# A minibinder against a FimV C-terminal domain-containing protein

Our target is a FimV C-terminal domain-containing protein from Burkholderiales, possibly just one domain of it. The site is mostly helical, with hydrophobic residues such as Leu21, Leu94, Val97 and Leu103 among polar ones such as Gln20 and Gln128.

Target sequence: MSNPTPDALHDAMGRQLFAQLEALPGSRRLKPEQLEVIYSLAYAHVVQNQHAQALPIFAFLVQYGPTRRHYLAGLALCLHAGGRFDEAVNMHSLALVLFPEHLEPALHMAESLAAKGDIDAARHLLKQVVATDTPELSARAATLLERLARREEATT

Our 73-residue minibinder meets this site with its first and third helices.

Starting sequence: MMSKKKKKLKLIFSIFKTILKILPKKAKKLIKKIKKNDDDDDDDDDDFFFDKLFVLLVKNLKAFFKEYDKLKK

The two are predicted to dock like this:
Amino acid sequence: MSNPTPDALHDAMGRQLFAQLEALPGSRRLKPEQLEVIYSLAYAHVVQNQHAQALPIFAFLVQYGPTRRHYLAGLALCLHAGGRFDEAVNMHSLALVLFPEHLEPALHMAESLAAKGDIDAARHLLKQVVATDTPELSARAATLLERLARREEATT
Amino acid sequence: MMSKKKKKLKLIFSIFKTILKILPKKAKKLIKKIKKNDDDDDDDDDDFFFDKLFVLLVKNLKAFFKEYDKLKK
């Protein structure tokens, strides 16, 4: 076989990380349908703005289903709402590496970076998202980027 | 002009670079810690789960860029 292309290398890394997460001790102890029932409970708390109540439920869901996009997203949301921005950034980073075709976590990652005061990193990431070929996502990134620029001007 | 597929892959690649820059360097310490605790599977493992998750993420990103640098040459 010839040397892998960058596309093949990217696919191989995503599959390797996915397999490593699936091998963790908790990931096979509960059926997917059982996890989805528990997710419904956590989601109900989020809808009611009860992020502190949802947080431990999403943490449990990620431990038993660490490759589920909506569990990662829910945990990151609750971490951010609780002011745990570094942990939210870590969860968004995981989601982006596992599911690189879904770039929405990059927006939320930038929000957490900005909230912890890392404005330069947030702006850098948002400029990358503006370049996506998903117009809705690009527009949301551009709006947030402009908001951060105004905050920078107001503080100098 | 680059194809849409090539532009998307270049974008994803640049985002992965940004992720690796942002993530804290505690990963090196956590890698050593995880190797030491491979056999323990009780209440302390729950506290280490998210650290292990983070270490796996950083390890895979570093390995990815090491292999990518080989392909560029």

Every structure and binding effect here comes from computation, not experiment. Each variant is built on, and compared with, the best design so far, which we call the template. Mutations are always in the binder.

## Around the target's N-terminal helix and Gln128

We begin with Lys26 to Arg, in a loop off the interface, and Phe64 to Tyr, whose ring lies against target Leu9, His10 and Met13. The prediction labels this pair affinity-enhancing, and it becomes the template. Tyrosine keeps those neighbors, Arg26 stays clear, and binder Asn60 gains a hydrogen bond to target Gln16. A hydroxyl may suit this partly polar patch, but we cannot divide the credit.

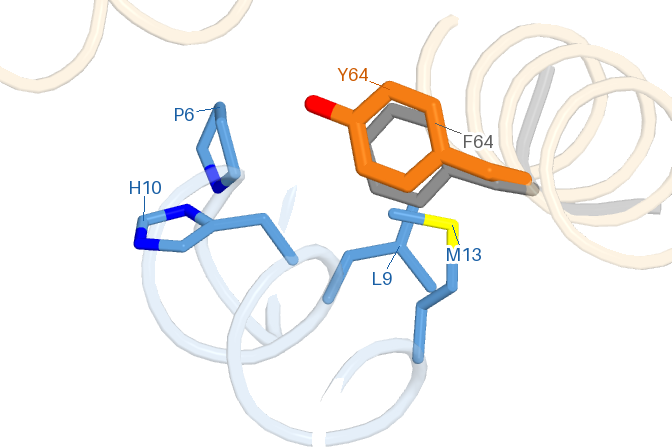
Phe64 to Tyr beside target Leu9, His10 and Met13, with the old side chain gray, the new one orange and target residues blue. Dashes in these pictures mark polar contacts in a single prediction; the text counts only contacts that most of the models share.

Next come Ile15 to Leu and Lys70 to Glu. Ile15 nestles against target Leu103, Leu125 and Gln128, while Lys70 has no lasting partner. Carrying both, the binder is expected to attach less firmly. Leucine only grazes those residues, and binder Ser14 loses its backbone hydrogen bond to Gln128. Shifting the side chain's branch point may spoil the fit.

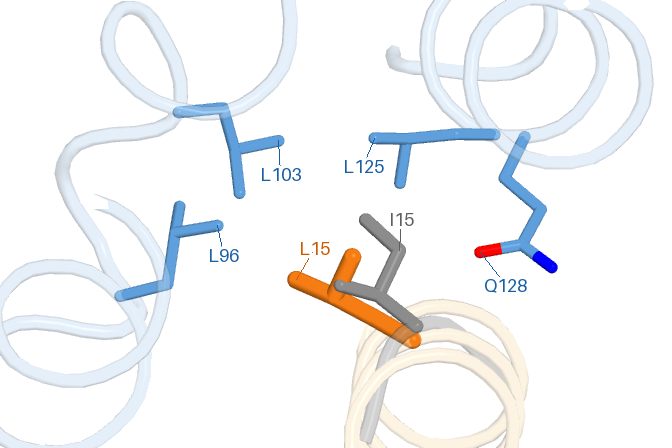
Ile15 to Leu, with target Leu96, Leu103, Leu125 and Gln128.

Now take Leu11 to Lys with Ala63 to Lys. Leu11 covers target Leu103, Gln128, Ala131 and Thr132; Ala63 holds no contact. The computed call is a loss. The lysines hydrogen-bond to the target's Ala131 backbone and Gln16, respectively, but Leu11's packing goes, as do bonds from binder Ser14 and Thr18 to Gln128. The new bonds apparently cannot compensate.

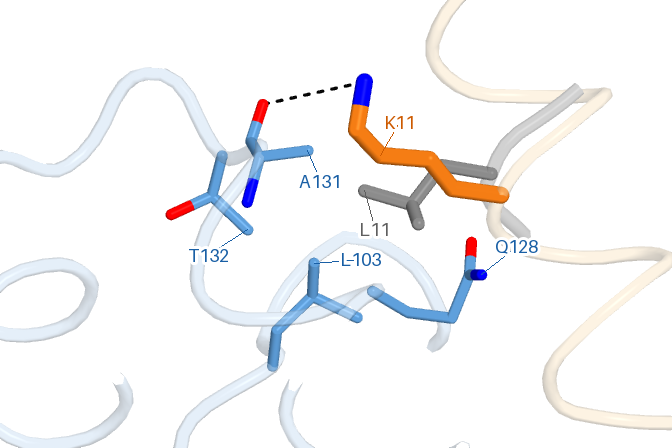
Leu11 to Lys, with target Leu103, Gln128, Ala131 and Thr132.

We try Leu9 to Ala and Phe16 to Met. Binder Leu9 touches target Asp7 and His10, and Phe16 sits among His10, Met13, Leu96, Val97 and Pro100. Predicted binding is stronger, so both carry forward. Ala9 meets Pro6 and Asp7, Met16 keeps the hydrophobic partners, and binder Ile12 reaches target Glu101. Perhaps slimmer side chains let the helix settle, though neither is tested alone.

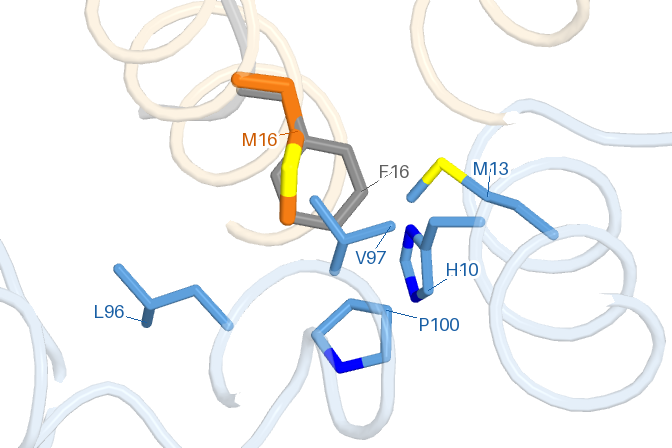
Phe16 to Met, with target His10, Met13, Leu96, Val97 and Pro100.

What about Ile12 to Leu, where the isoleucine rests on target His10, Pro100 and Glu101? The model reports greatly impaired binding. Leucine misses Glu101, while binder Leu11 loses target Ala131 and Met16 loses Pro100. Isoleucine's shape seems to help seat its neighbors.

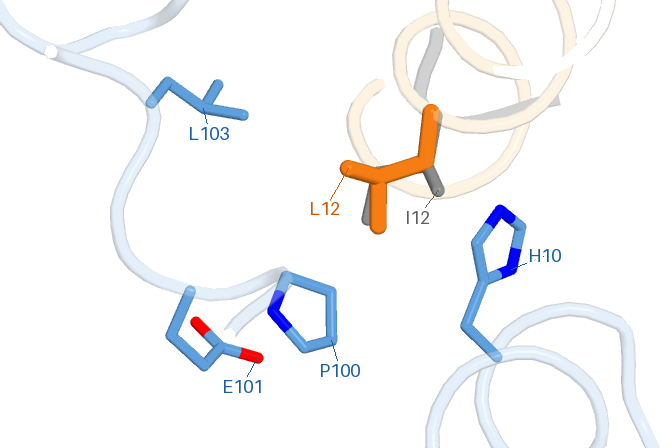
Ile12 to Leu, with target His10, Pro100, Glu101 and Leu103.

## Along the binder's third helix

Leu53 lies against target Leu21 and Leu94, and we change it to Glu. The prediction marks this as strongly affinity-reducing. No reliable bound arrangement emerges, plausibly because burying a carboxylate among leucines is so costly.

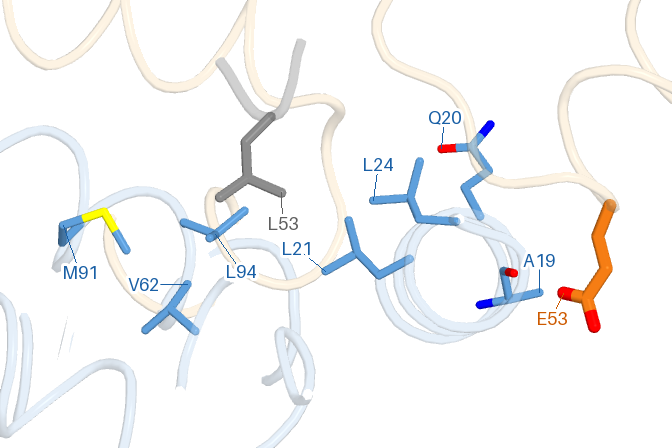
Leu53 to Glu, overlaid on the template's pose, with target Leu21, Leu24, Val62, Met91 and Leu94.

Then comes Glu67 to Tyr, at a position touching target Leu9. With it, the modelled binder holds less firmly. Tyrosine still touches Leu9, and the contacts leave the drop unexplained.

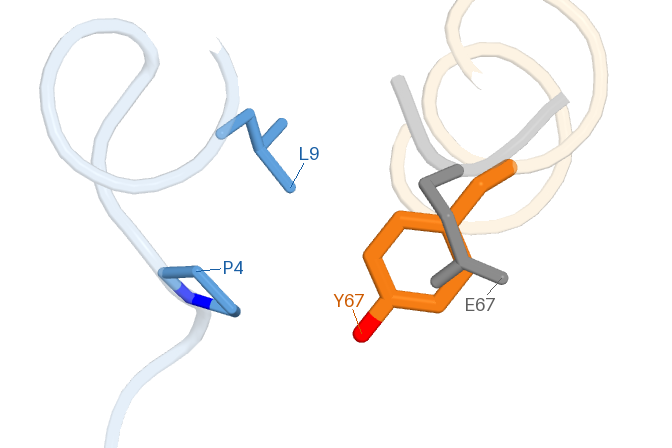
Glu67 to Tyr, with target Pro4 and Leu9.

Asp46 just brushes target Gln63, and we mutate it to Val. The computed call is a gain, and Val46 joins the template. Valine also merely brushes Gln63, while distant binder Thr18 picks up target Leu125. Removing a charge beside the binder's Phe49 and Phe50 might help, but local contacts offer no explanation.

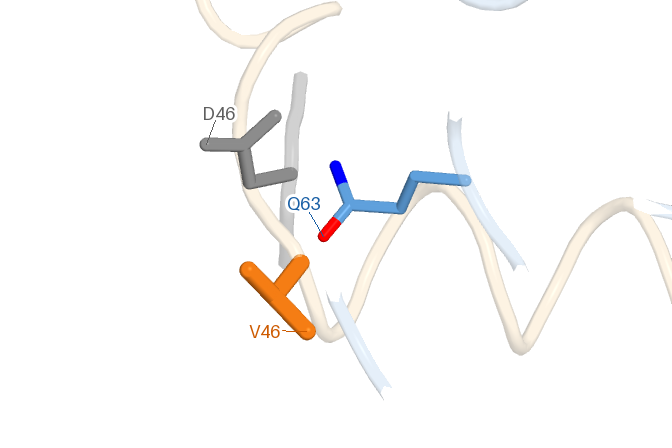
Asp46 to Val, with target Gln63.

We return to Leu53, still against target Leu21 and Leu94, and try Met. Binding is predicted to be weaker. Methionine additionally reaches Val62 and Met91, while binder Met16 loses target Leu96. Touching more need not mean fitting better; compact leucine probably suits this pocket.

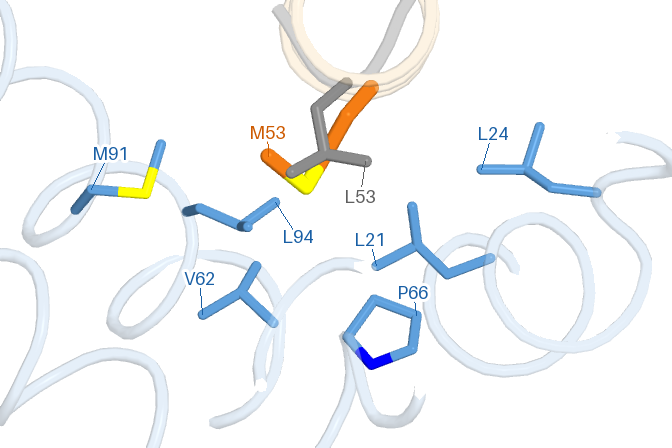
Leu53 to Met, with target Leu21, Val62, Met91 and Leu94.

## Across both contact helices

Here we pair Leu11 to Lys with Asn60 to Ala. Leu11 contacts target Gln128, Ala131 and Thr132; Asn60 leans on Leu17 and hydrogen-bonds to Gln20. The model gives severely impaired binding. Lys11 retains only Ala131, Ala60 touches Met13 instead, and binder Ser14 again loses its backbone bond to Gln128. Both Lys11 variants share that disruption, making lysine a suspect.

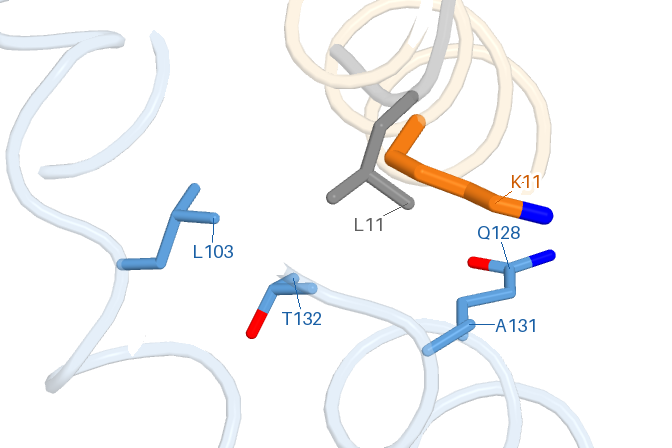
Leu11 to Lys, with target Leu103, Gln128, Ala131 and Thr132.

Consider Lys28 to Glu, off the interface in helix two, with Phe54 to Leu, whose ring rests on target Asn90. The computed annotation is roughly affinity-neutral, so the template stays. Glu28 makes no contact and Leu54 hardly reaches Asn90, suggesting that the ring contributes little.

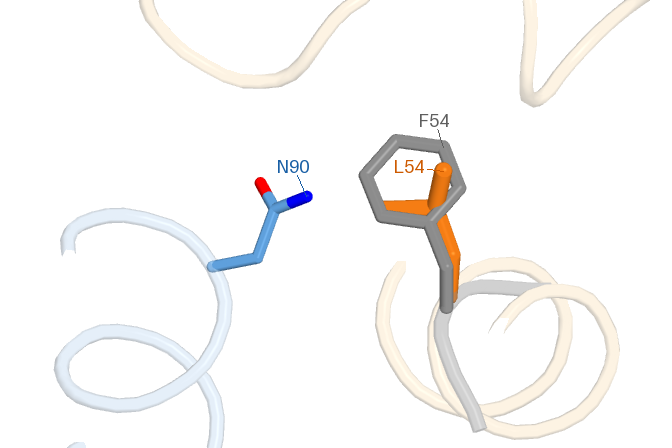
Phe54 to Leu, with target Asn90.

Next are Ile15 to Tyr and Val46 to Phe. Ile15 sits against target Leu103 and Gln128, and Val46 skims Gln63. This binder is expected to attach far less firmly. Tyr15 adds Leu96 and Pro100, hydrogen-bonding to the proline's backbone, while Phe46 finds no partner. Binder Ile12 loses target Glu101 and Met16 loses Leu96, so the tyrosine may crowd them, though Phe46 could share the blame.

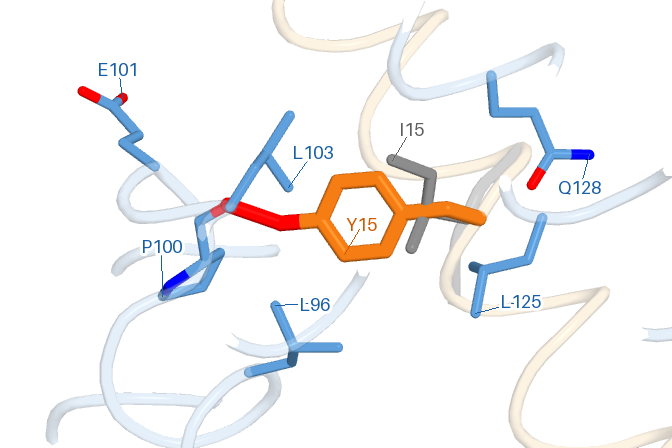
Ile15 to Tyr, with target Leu96, Pro100, Leu103 and Gln128.

Back beside target Leu9, we try Glu67 to Ala. The predicted call is essentially no change, and we keep the template. Alanine still touches Leu9. Glutamate's charge appears dispensable, and tyrosine's trouble may have been bulk.

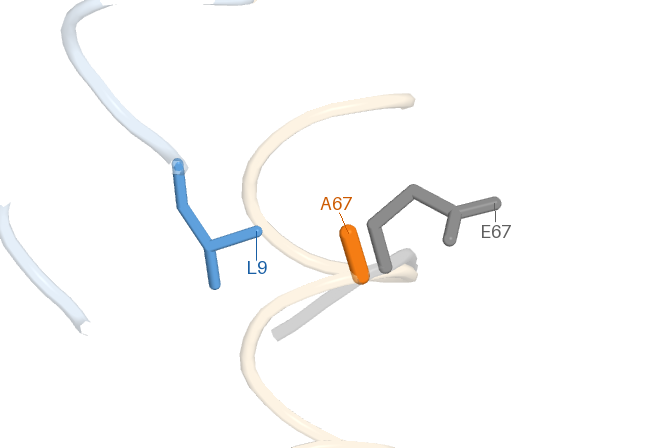
Glu67 to Ala, with target Leu9.

Asn37 to Tyr and Val58 to Arg alter residues with no persistent target contact. Modelled binding is about the same, and neither is kept. The new side chains also stay out of the interface, which probably explains the tolerance.

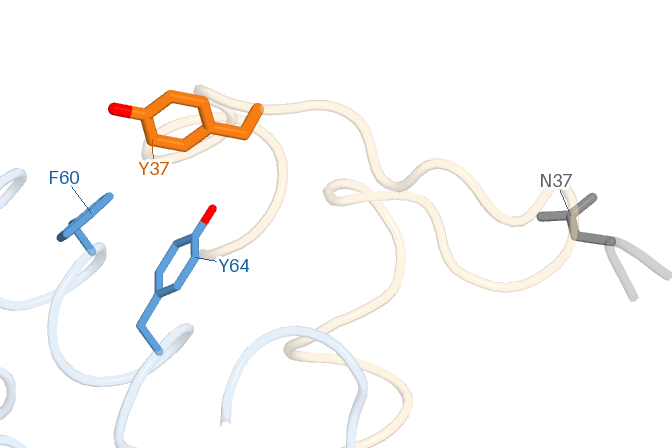
Asn37 to Tyr, with the template overlaid on the variant's pose, and target Phe60 and Tyr64.

## Near target Gln20 and Leu103

Now we change Asn60 to Gly, removing the side chain that meets target Leu17 and Gln20. The model returns sharply impaired binding. Glycine scarcely reaches Met13, and binder Leu56 loses Gln20. Lost packing and glycine's tendency to loosen helices could both contribute.

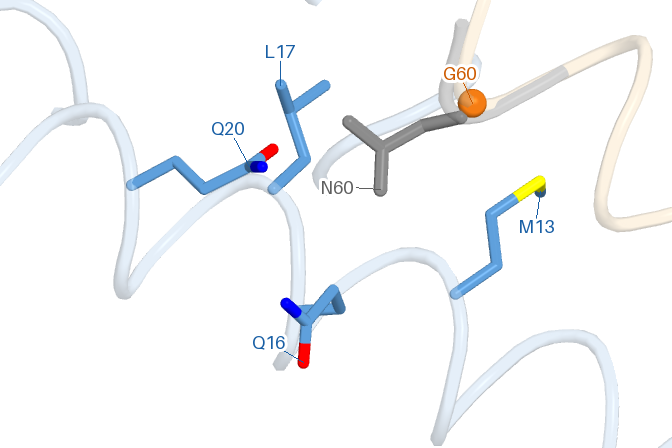
Asn60 to Gly, with target Met13, Gln16, Leu17 and Gln20.

We combine Ser14 to Glu with Asn60 to Ala. Ser14 bonds to target Gln128 through both side chain and backbone, and Asn60 bonds to Gln20. The pair is predicted to be about affinity-neutral and is not adopted. Glu14 keeps the backbone bond and Ala60 keeps Leu17, so both side-chain hydrogen bonds look expendable.

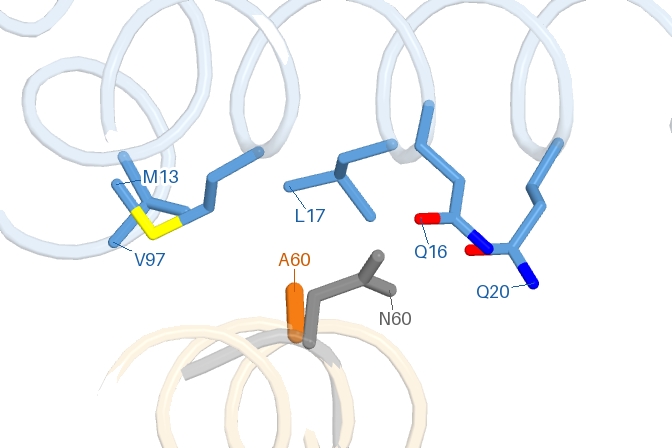
Asn60 to Ala, with target Met13, Leu17 and Gln20.

We revisit Ile15 to Leu, now alone, against target Leu103 and Gln128. The binder is computed to hold far less firmly. Leucine again makes only glancing contact, while binder Ile12 loses target Glu101 and Met16 loses Pro100. These residues are isomers, so shape evidently matters beyond hydrophobicity.

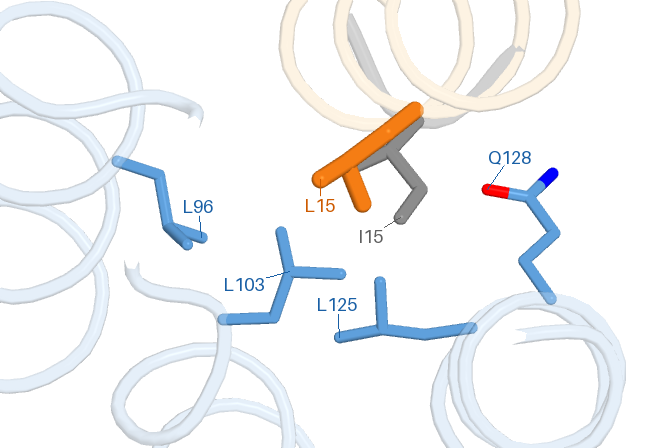
Ile15 to Leu, with target Leu96, Leu103, Leu125 and Gln128.

Then we take Ala9 to Asn, next to target Asp7, with Ile15 to Ser, at Leu103 and Gln128. The predicted call is a large loss. The model cannot place this binder with confidence. Small, polar serine likely leaves the hydrophobic patch unfilled, although Asn9 may also contribute.

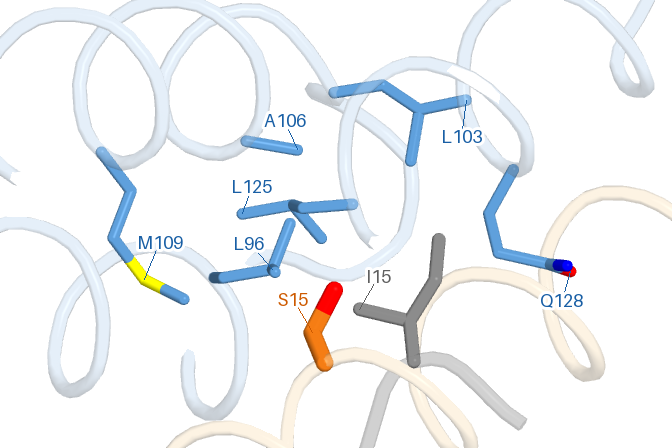
Ile15 to Ser, with target Leu96, Leu103, Leu125 and Gln128.

We try Asn60 to Ala alone, again at target Leu17 and Gln20. Expected binding is much the same, and the template stands. Alanine keeps Leu17 without the hydrogen bond. This points to Lys11 as the problem in their earlier pairing, and suggests that glycine fails through lost packing or helix stability.

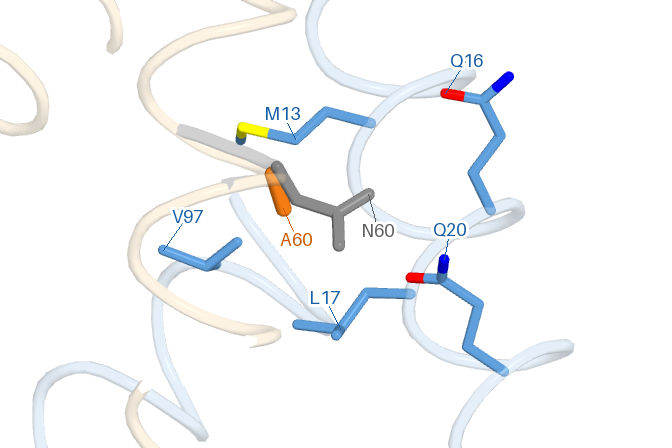
Asn60 to Ala, with target Met13, Gln16, Leu17 and Gln20.

## The whole interface

The best design carries Leu9 to Ala, Phe16 to Met, Lys26 to Arg, Asp46 to Val and Phe64 to Tyr. It is predicted to bind far better than the start, with a confidently modelled interface.

Final sequence: MMSKKKKKAKLIFSIMKTILKILPKRAKKLIKKIKKNDDDDDDDDVDFFFDKLFVLLVKNLKAYFKEYDKLKK

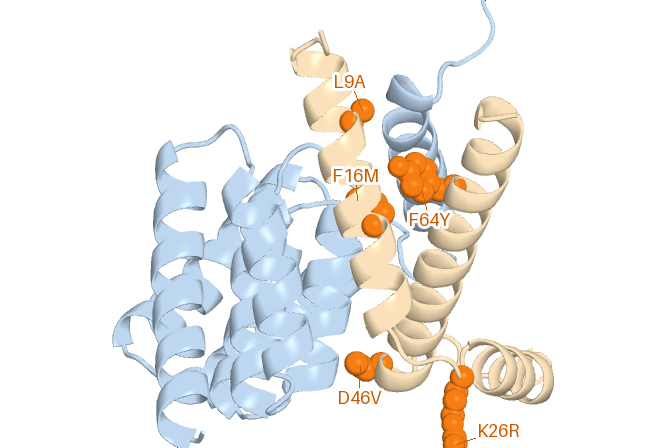
The final complex, with the target pale blue, the binder pale orange and side chains that differ from the start as orange spheres.

So what does this target want? On the binder's first helix, the predictions favor isoleucine at 12, against target Pro100 and Glu101, and at 15, against Leu103 and Gln128. They favor leucine over lysine at 11 and, as a pair, alanine at 9 with methionine at 16.

On the third helix, they favor leucine at 53, against target Leu21 and Leu94, valine over aspartate at 46, and asparagine or alanine at 60. Tyrosine at 64 is favored together with Arg26. Binder Thr18, Ile19, Ile22, Phe49, Phe50 and Leu57 also carry the interface, but are never varied.

The predictions argue against charge or methionine at 53, glycine at 60, tyrosine at 67, and even swapping either key isoleucine for leucine. Overall, they favor well-shaped hydrophobic side chains over extra contacts or hydrogen bonds.